# Shaping a minibinder against the strands and N-terminal loop of a UPF0235 protein

The target was UT36_C0004G0022, a UPF0235 protein from unclassified Candidatus Peregrinibacteria. The binding site spanned its N-terminal loop and an adjoining patch of strands, where aromatic and aliphatic side chains lay beside arginines.

Target sequence: MDKTIPRYYRLKVIPKSSTTELVEIMSDGTLKIRVAAPPEKGKANAELIKFLSNHFGVLKTAITIVSGKSEPLKLIRITK

Starting minibinder, 79 residues: SAEGRELVRNLMNVLKAFSAPEEFKAEVHAHFTIDFLKIAIAQIEANLKKMDPNSKEGKDTAKLHRLLKQVLAQKIADQ

Folding the sequences together gives this model.
């Protein structure tokens, strides 16, 4: 694996869901994720980061939302 | 190569996630090395030779190429 750049993932996030789960990997590679938290920016994003930490097996501090913090379409960066 | 095409596709997806080219350039400047940029630019150039420059994909790939070259030039000048 090339360690000279971080890994990036595009996400489509659906807030206010009953569960937090990966729904599908879309044809362009975007991860469609339900989030069991209100659409308020901080709450849904915190639940998302918790989910991604468990899903990828990385610390929450290794996950950064680099684009779309207040939007359903997000880009994240995972280091290490 | 297949790995080179996948690299270019992944970088294109990163570019498209930013609303402004300057935000993409800042991310690349902060997190990409000079050596990796040289590799990525070489792969993009190889892809461009095989693409219709008037196609949407060709124009988008040319935009990626231009932005990465600008960041590379800036990083070299900063040394």
């Amino acid at each position: 694996m090339d360690k000279t750049i971080p890994r990036y993932y595009r996400l489509k996030v659906i807030p206010k869901s009953s569960t937090t789960e990966l729904v599908e990997i879309m044809s362009d590679g975007t991860l469609k994720i339900r989030v069991a938290a209100p659409p308020e920016k901080g709450k849904a994003n915190a639940e998302l980061i918790k989910f991604l930490s468990n899903h990828f097996g990385v610390l929450k501090t290794a996950i950064t939302i680099v684009s779309g913090k207040s939007e359903p379409l997000k880009l994240i960066r995972i280091t290490k | 190569s297949a790995e080179g095409r996948e690299l270019v596709r992944n970088l294109m997806n990163v570019l498209k996630a930013f609303s402004a080219p300057e935000e993409f350039k800042a991310e690349v400047h902060a997190h990409f090395t000079i050596d990796f940029l040289k590799i990525a630019i070489a792969q993009i150039e190889a892809n461009l030779k095989k693409m219709d420059p008037n196609s949407k994909e060709g124009k988008d790939t040319a935009k990626l190429h231009r932005l990465l070259k600008q960041v590379l030039a800036q990083k070299i000048a900063d040394q």

Every structure and every effect on binding described here was computed, and none was measured.

In the starting complex, the binder's first helix set Val14 against target Tyr8, while Ala17 touched target Leu75 and made a backbone hydrogen bond to Ser67. Binder Phe18, in the following loop, covered target Val66 and Leu75. From the second helix, Glu27 hydrogen-bonded to target Tyr8 and formed a salt bridge with Arg77, and His31 met target Pro6 and Arg77. Binder Phe32 lay against target Ile5 and Tyr8, and Phe36, in the third helix, also reached that isoleucine.

Each candidate was built on the current lead, the best design up to that point, and compared with it.

## The binder's loops and the surface around target Tyr8

When A17S+F18W+F32K was applied, contact with the target was predicted to weaken. The variant could not be placed reliably, so its contacts were unknown. Binder Ala17, Phe18 and Phe32 had all rested on nonpolar target side chains. A hydroxyl, a larger ring and a charge could each have disturbed that packing, but their effects could not be separated. The starting design remained the lead.

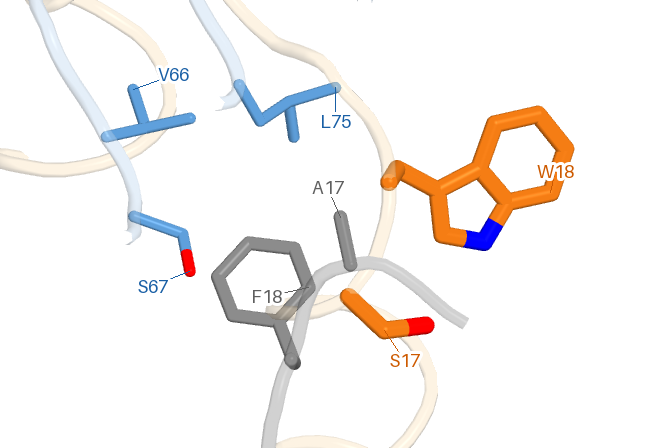
F18W and A17S near target Val66, Ser67 and Leu75, with the variant laid onto the earlier pose, old side chains in gray, new ones in orange and target residues in blue. The close-ups each come from a single predicted structure, whose polar contacts are dashed; the text counts only contacts that most of the models share.

The call for F32Y was that predicted binding went sharply up. Binder Phe32 had touched target Ile5 and Tyr8, whereas the tyrosine lay against Pro6 and Tyr8. In the binder's first helix, Glu6 and Leu7 now reached target Ile5 and Asn10 met target Arg7, although Ala17 lost its hydrogen bond to target Ser67. The added hydroxyl showed no hydrogen bond to the target, so the benefit may have come indirectly, through better seating of that helix. F32Y was carried forward.

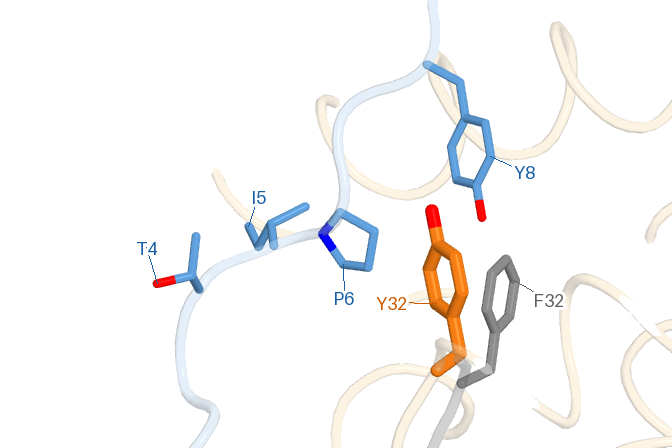
F32Y beside target Thr4, Ile5, Pro6 and Tyr8.

## The side facing target Arg10

The K16L+H31N+A42G variant's predicted affinity decreased greatly. Binder Lys16 had sat close to the like charge of target Arg10, and the leucine instead touched Tyr8, Tyr9, Arg10 and Leu75 in a shifted pose. Binder residue 31 gave up its hydrogen bond and packing with target Arg77 for contact with Ile5, which binder Glu6 left. Position 42 had no lasting target contact in either form, though glycine can destabilize a helix. No single edit could be blamed, and none was kept.

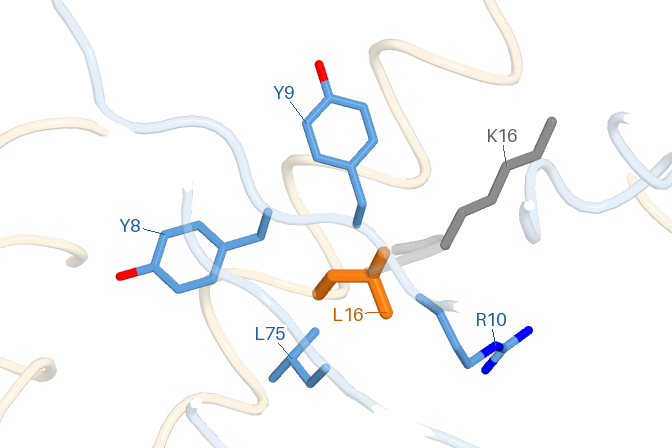
K16L with target Tyr8, Tyr9, Arg10 and Leu75, the old binder laid onto the new pose.

K16D was expected to make the design a much looser binder than the current lead. The aspartate turned a like-charge pairing with target Arg10 into a salt bridge, and binder Ala17 regained its bond to target Ser67. However, binder Glu6, Phe18 and Phe36 lost their packing against target Ile5, Leu75 and Thr4, respectively. Charged groups pay a price for shedding water, and this salt bridge apparently did not make up for the lost packing. The lead kept Lys16.

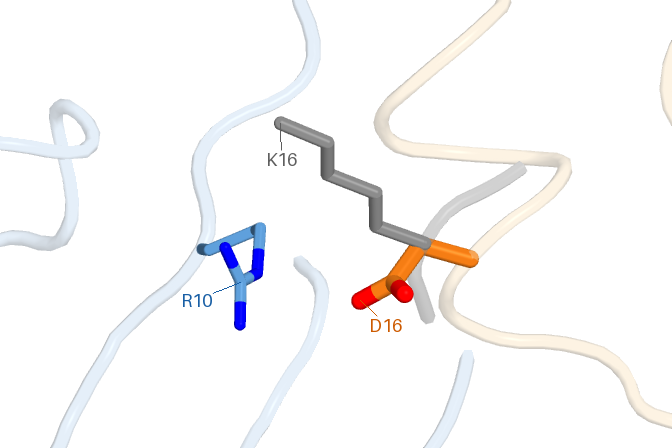
K16D opposite target Arg10.

## The nonpolar patches at target Ile5 and Leu75

Per the model, Y32F+D52S probably impaired recognition of the target severely. Binder residue 32 kept target Tyr8 but let go of Pro6, and the first helix lost its contacts with target Ile5 and Arg7. Binder His31 returned to target Pro6, and the Ser67 hydrogen bond reappeared. Since binder position 52 made no steady contact and the changes largely undid those of F32Y, the reversion was the likelier cause. Both edits were dropped.

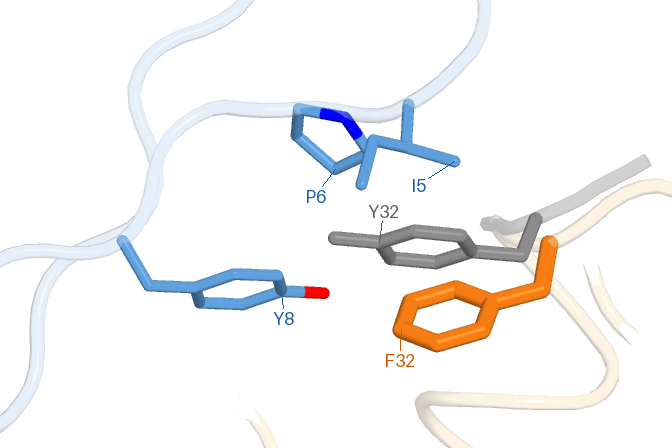
Y32F beside target Ile5, Pro6 and Tyr8.

E6L yielded a binder predicted to grip the target far less firmly than the current lead. Binder Glu6 had rested against target Ile5, but the leucine only grazed it, and binder Phe18 lost target Leu75. Glutamate can pack through its methylene groups, so a more hydrophobic replacement need not fit a nonpolar neighbor better. Glu6 stayed.

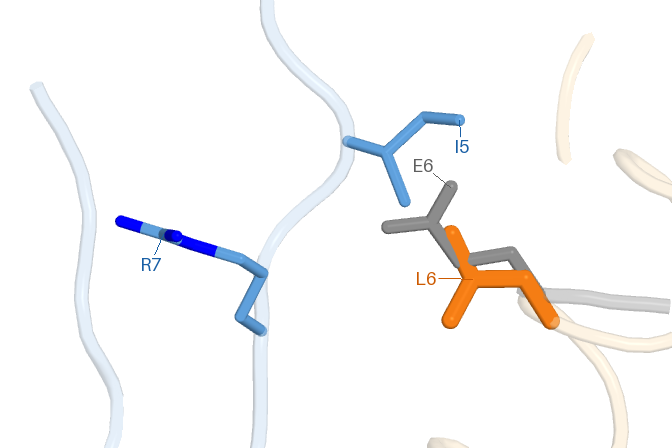
E6L near target Ile5 and Arg7.

When F18W was applied alone, modelled binding weakened greatly. Like the phenylalanine, binder Trp18 touched target Val66 and Ser67, but it no longer reached Leu75, and binder Glu27 came away from target Val66. The larger indole seemed to fit this patch less well than a phenyl ring, and Phe18 was retained.

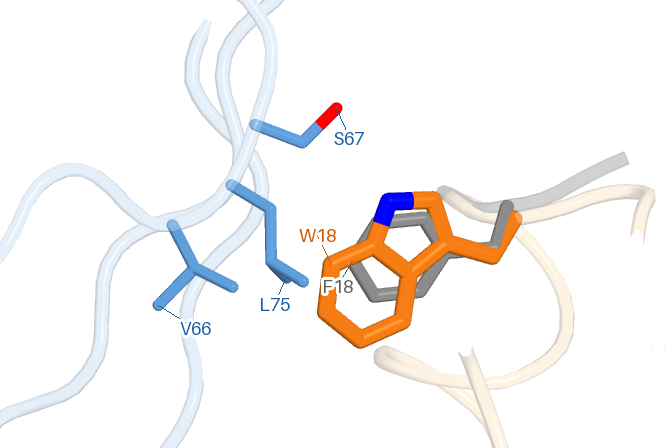
F18W with target Val66, Ser67 and Leu75.

For K16L+A17G+F36Q, the computed call was that binding went up. Binder Leu16 still lay against target Arg10, now without lysine's repelling charge, and binder Asn13 gained a hydrogen bond to that arginine. Gly17 exchanged alanine's contact with target Leu75 for a backbone hydrogen bond to Ser67. Binder Phe36 had covered target Lys3 through Pro6, while the glutamine only brushed Thr4 through Pro6.

Some packing also disappeared elsewhere, as binder Asn10, Val14 and Glu27 eased off target Tyr8, Leu75 and Val66, respectively. Relief of charge repulsion and the new hydrogen bonds may have outweighed these losses, but the credit belonged to the combination. All three edits entered the lead.

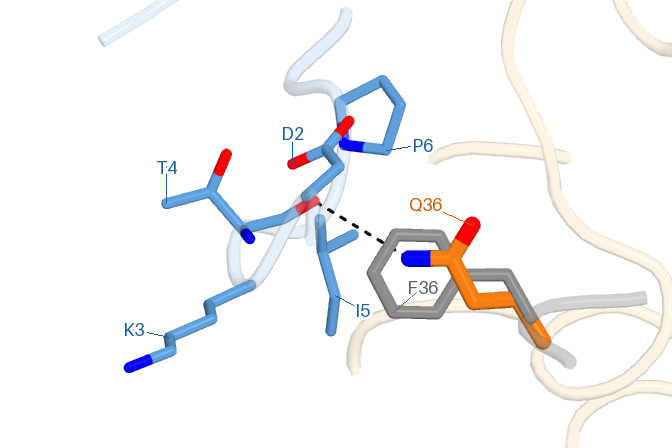
F36Q along target Asp2, Lys3, Thr4, Ile5 and Pro6.

## The first helix along the target's strands

The L16Y+G17L variant's computed affinity fell steeply. No dependable bound arrangement emerged to compare with the lead, in which binder Leu16 touched target Arg10 and Gly17 bonded to target Ser67. Both edits added bulk where the binder's backbone came close to the target, so crowding was a plausible but unconfirmed cause. The lead was unchanged.

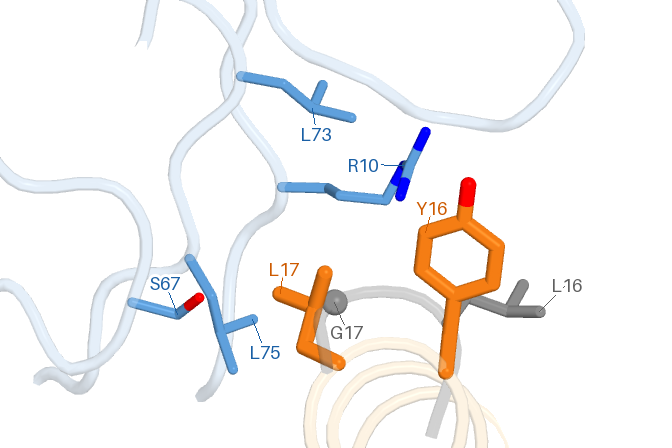
G17L and L16Y near target Arg10, Ser67, Leu73 and Leu75.

N13S+F18M+E27Q was predicted to make a much looser binder than the current lead. Binder Asn13 had hydrogen-bonded to target Arg10 and the backbone of Tyr8, and the shorter serine touched both residues without those bonds. Met18 kept only target Leu75 from the patch that phenylalanine had covered. Gln27 hydrogen-bonded to target Tyr8 and Arg77 but, being neutral, lost the salt bridge. Binder Asn10 also left target Arg7. Each edit removed something that could have mattered, and the set was discarded.

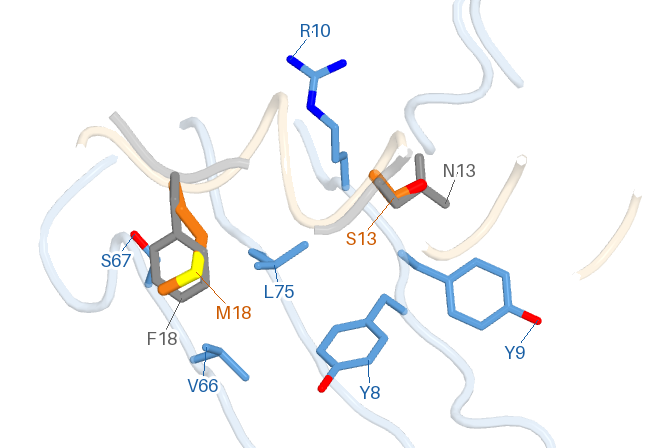
N13S and F18M with target Tyr8, Tyr9, Arg10, Val66, Ser67 and Leu75.

Per the model, R9I probably left recognition of the target intact. Binder Arg9 had only skimmed target Tyr8 and Tyr9, and the isoleucine made no lasting contact, while binder Glu27 regained target Val66. Such a marginal position apparently had little to contribute with either side chain. The edit was not adopted.

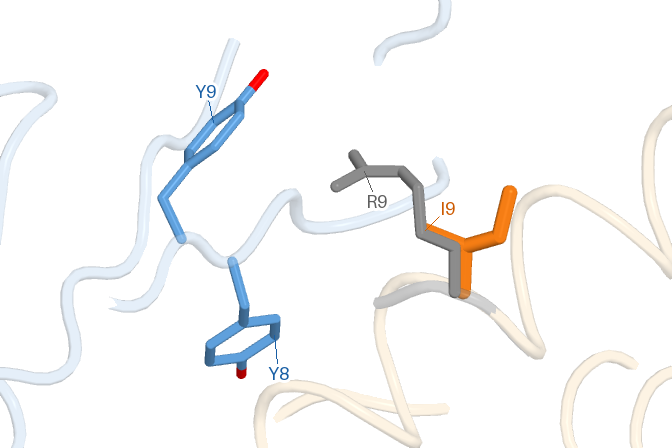
R9I near target Tyr8 and Tyr9.

E3K+V14L+L16A yielded a binder expected to hold the target far less firmly. Its placement was too uncertain to read contacts from. In the lead, binder Glu3 had scarcely reached target Ile5, while Val14 sat against target Tyr8 and Leu16 against target Arg10. Extra bulk at 14 or a shortened side chain at 16 could have spoiled the fit, and the charge reversal could not be excluded. None was carried forward.

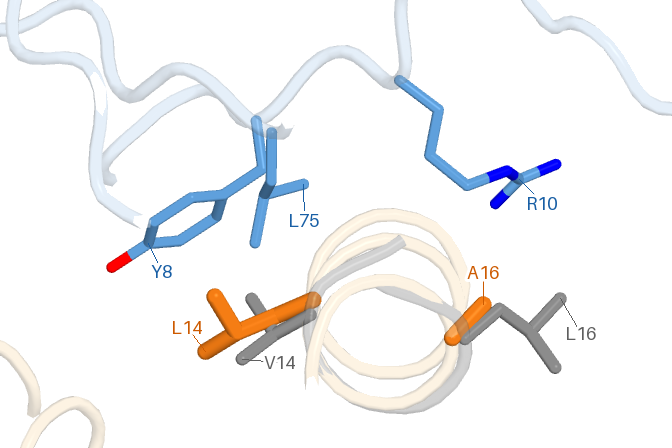
V14L and L16A with target Tyr8, Arg10 and Leu75.

## The end of the second helix, near target Pro6 and Arg77

When H31N+Y32F was applied, contact with the target was predicted to strengthen. Binder Asn31 rested on target Arg77 as the histidine had, Phe32 kept the tyrosine's contacts with target Pro6 and Tyr8, and binder Glu27 picked up target Val66. These modest changes did not fully explain the gain.

Unlike the earlier return to phenylalanine, this one preserved the first helix's contacts with target Ile5 and Arg7, suggesting that the hydroxyl was dispensable in these new surroundings. Each edit had previously appeared in a losing combination, yet both now joined the lead.

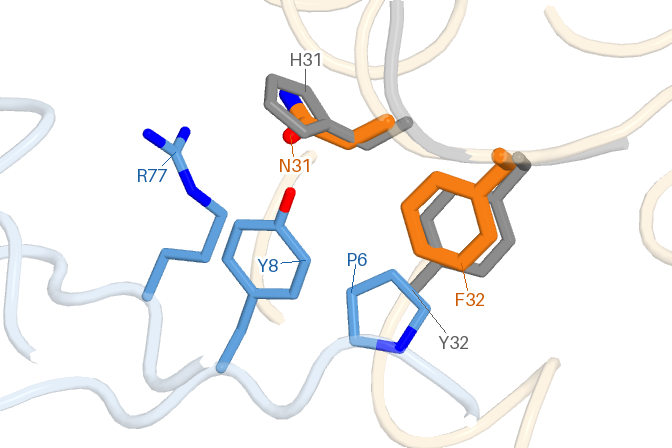
H31N and Y32F beside target Pro6, Tyr8 and Arg77.

## The first helix from target Ile5 to Arg10

The call for E6I was that predicted binding stayed flat. Binder Ile6 lay against target Ile5 just as the glutamate had, which suggested that a negative charge was not essential here. Leucine had largely lost this contact in an earlier lead, so side-chain shape or context may have made the difference. The lead retained Glu6.

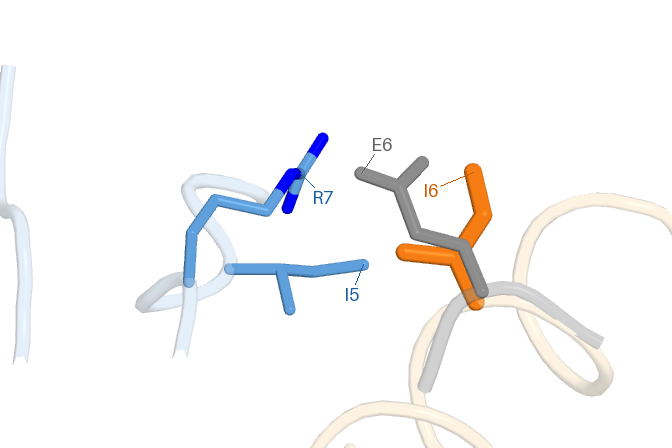
E6I near target Ile5 and Arg7.

The E6W variant's modelled affinity decreased. Binder Trp6 kept the contact with target Ile5 and added one with Arg7. An indole can pack favorably against arginine, so the contacts did not account for the decline. The edit was set aside.

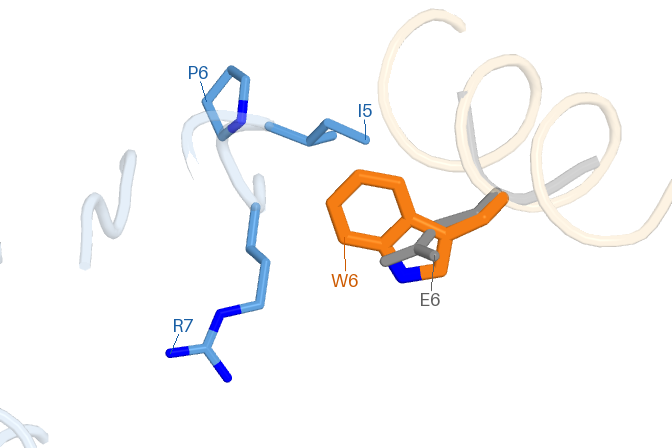
E6W with target Ile5, Pro6 and Arg7.

N10S likely made a looser binder than the current lead, according to the prediction. Binder Asn10 had leaned on target Arg7 and hydrogen-bonded to the backbone of Tyr8, whereas serine bonded to the backbone of Pro6. The longer amide seemed better suited to reaching the strand while also packing against it, and Asn10 stayed.

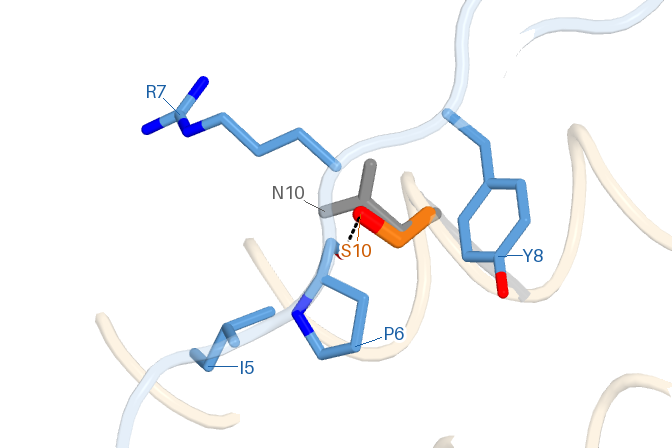
N10S alongside target Ile5, Pro6, Arg7 and Tyr8.

Per the model, N10D+E27M probably impaired recognition greatly. No trustworthy complex was obtained, leaving only the old contacts to reason from. At binder position 10, aspartate lacked the amide donor that may have served the backbone of target Tyr8. At 27, methionine could not reproduce glutamate's salt bridge to target Arg77 and was a poor hydrogen-bond partner for Tyr8. Either loss might have been costly, and neither edit was kept.

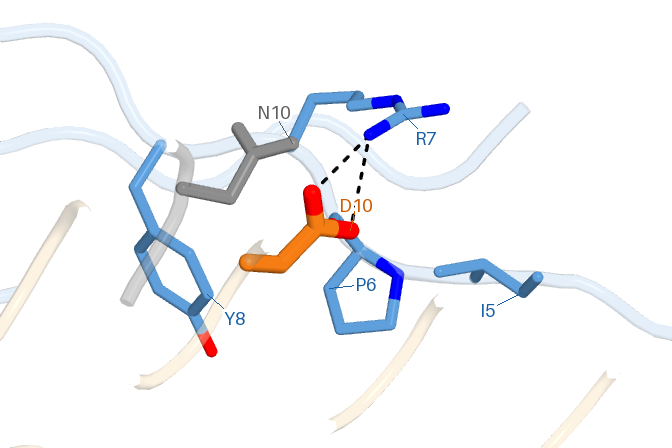
N10D near target Ile5, Pro6, Arg7 and Tyr8.

V14H+G17R yielded a binder computed to grip far less firmly than the current lead. In a shifted pose, binder His14 spread beyond valine's partner, target Tyr8, to Tyr9 and Arg10, hydrogen-bonding to the arginine's backbone. Binder Leu15 met target Tyr8, and Phe18 met target Arg10. However, Arg17 lost glycine's bond to target Ser67 and found no steady partner, while binder Asn13 lost its hydrogen bonds and its packing against target Tyr8. The new contacts apparently could not replace those displaced, and the lead stood.

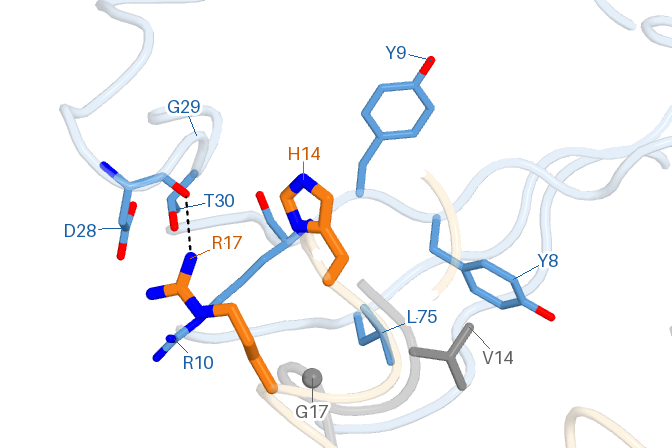
V14H and G17R with target Tyr8 to Arg10, Asp28 to Thr30 and Leu75, the old binder laid onto the new pose.

## The whole interface

The best design overall was the lead produced by H31N+Y32F, and its predicted binding was far better than that of the start. With position 32 back to phenylalanine, its net edits were K16L+A17G+H31N+F36Q. In its confidently modelled interface, binder Gln36 hydrogen-bonded to the backbone of target Lys3 and Thr4.

Final sequence: SAEGRELVRNLMNVLLGFSAPEEFKAEVHANFTIDQLKIAIAQIEANLKKMDPNSKEGKDTAKLHRLLKQVLAQKIADQ

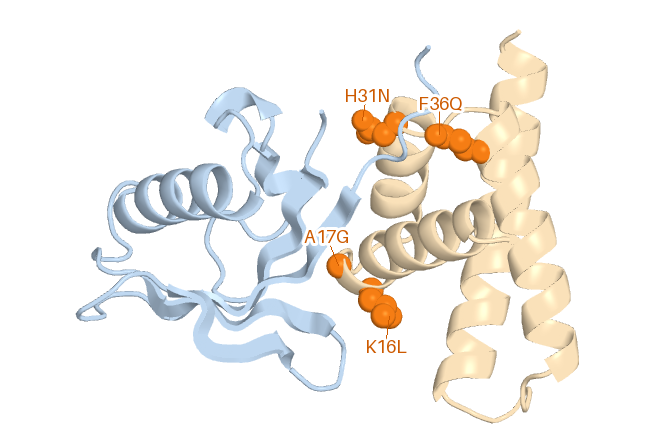
The whole final complex, with the target in pale blue, the binder in pale orange and side chains that differ from the start as orange spheres.

The predictions favored a binder that surrounded target Tyr8 with both packing and hydrogen bonds. That meant amides at binder positions 10 and 13 for the strand's backbone, a compact valine at 14, an aromatic ring at 32, and a glutamate at 27 that also paired with target Arg77. The choice between tyrosine and phenylalanine at 32 depended on context, and seemed to follow whether the first helix stayed against target Ile5 and Arg7.

Around this center, they favored phenylalanine at binder position 18 for target Val66 and Leu75, and glutamate or isoleucine at 6, alongside Leu7, for target Ile5. Uncharged Leu16 facing target Arg10, tiny Gly17 beside target Ser67, and the amides Asn31 and Gln36 were supported only within combinations.

The single edits to avoid were tryptophan at binder position 6 or 18, leucine at 6, serine at 10 and aspartate at 16. Combinations that enlarged positions 14 or 17, or removed the charge at 27, were also disfavored. An added salt bridge or a broader contact was not enough to improve predicted binding unless it suited the rest of the interface.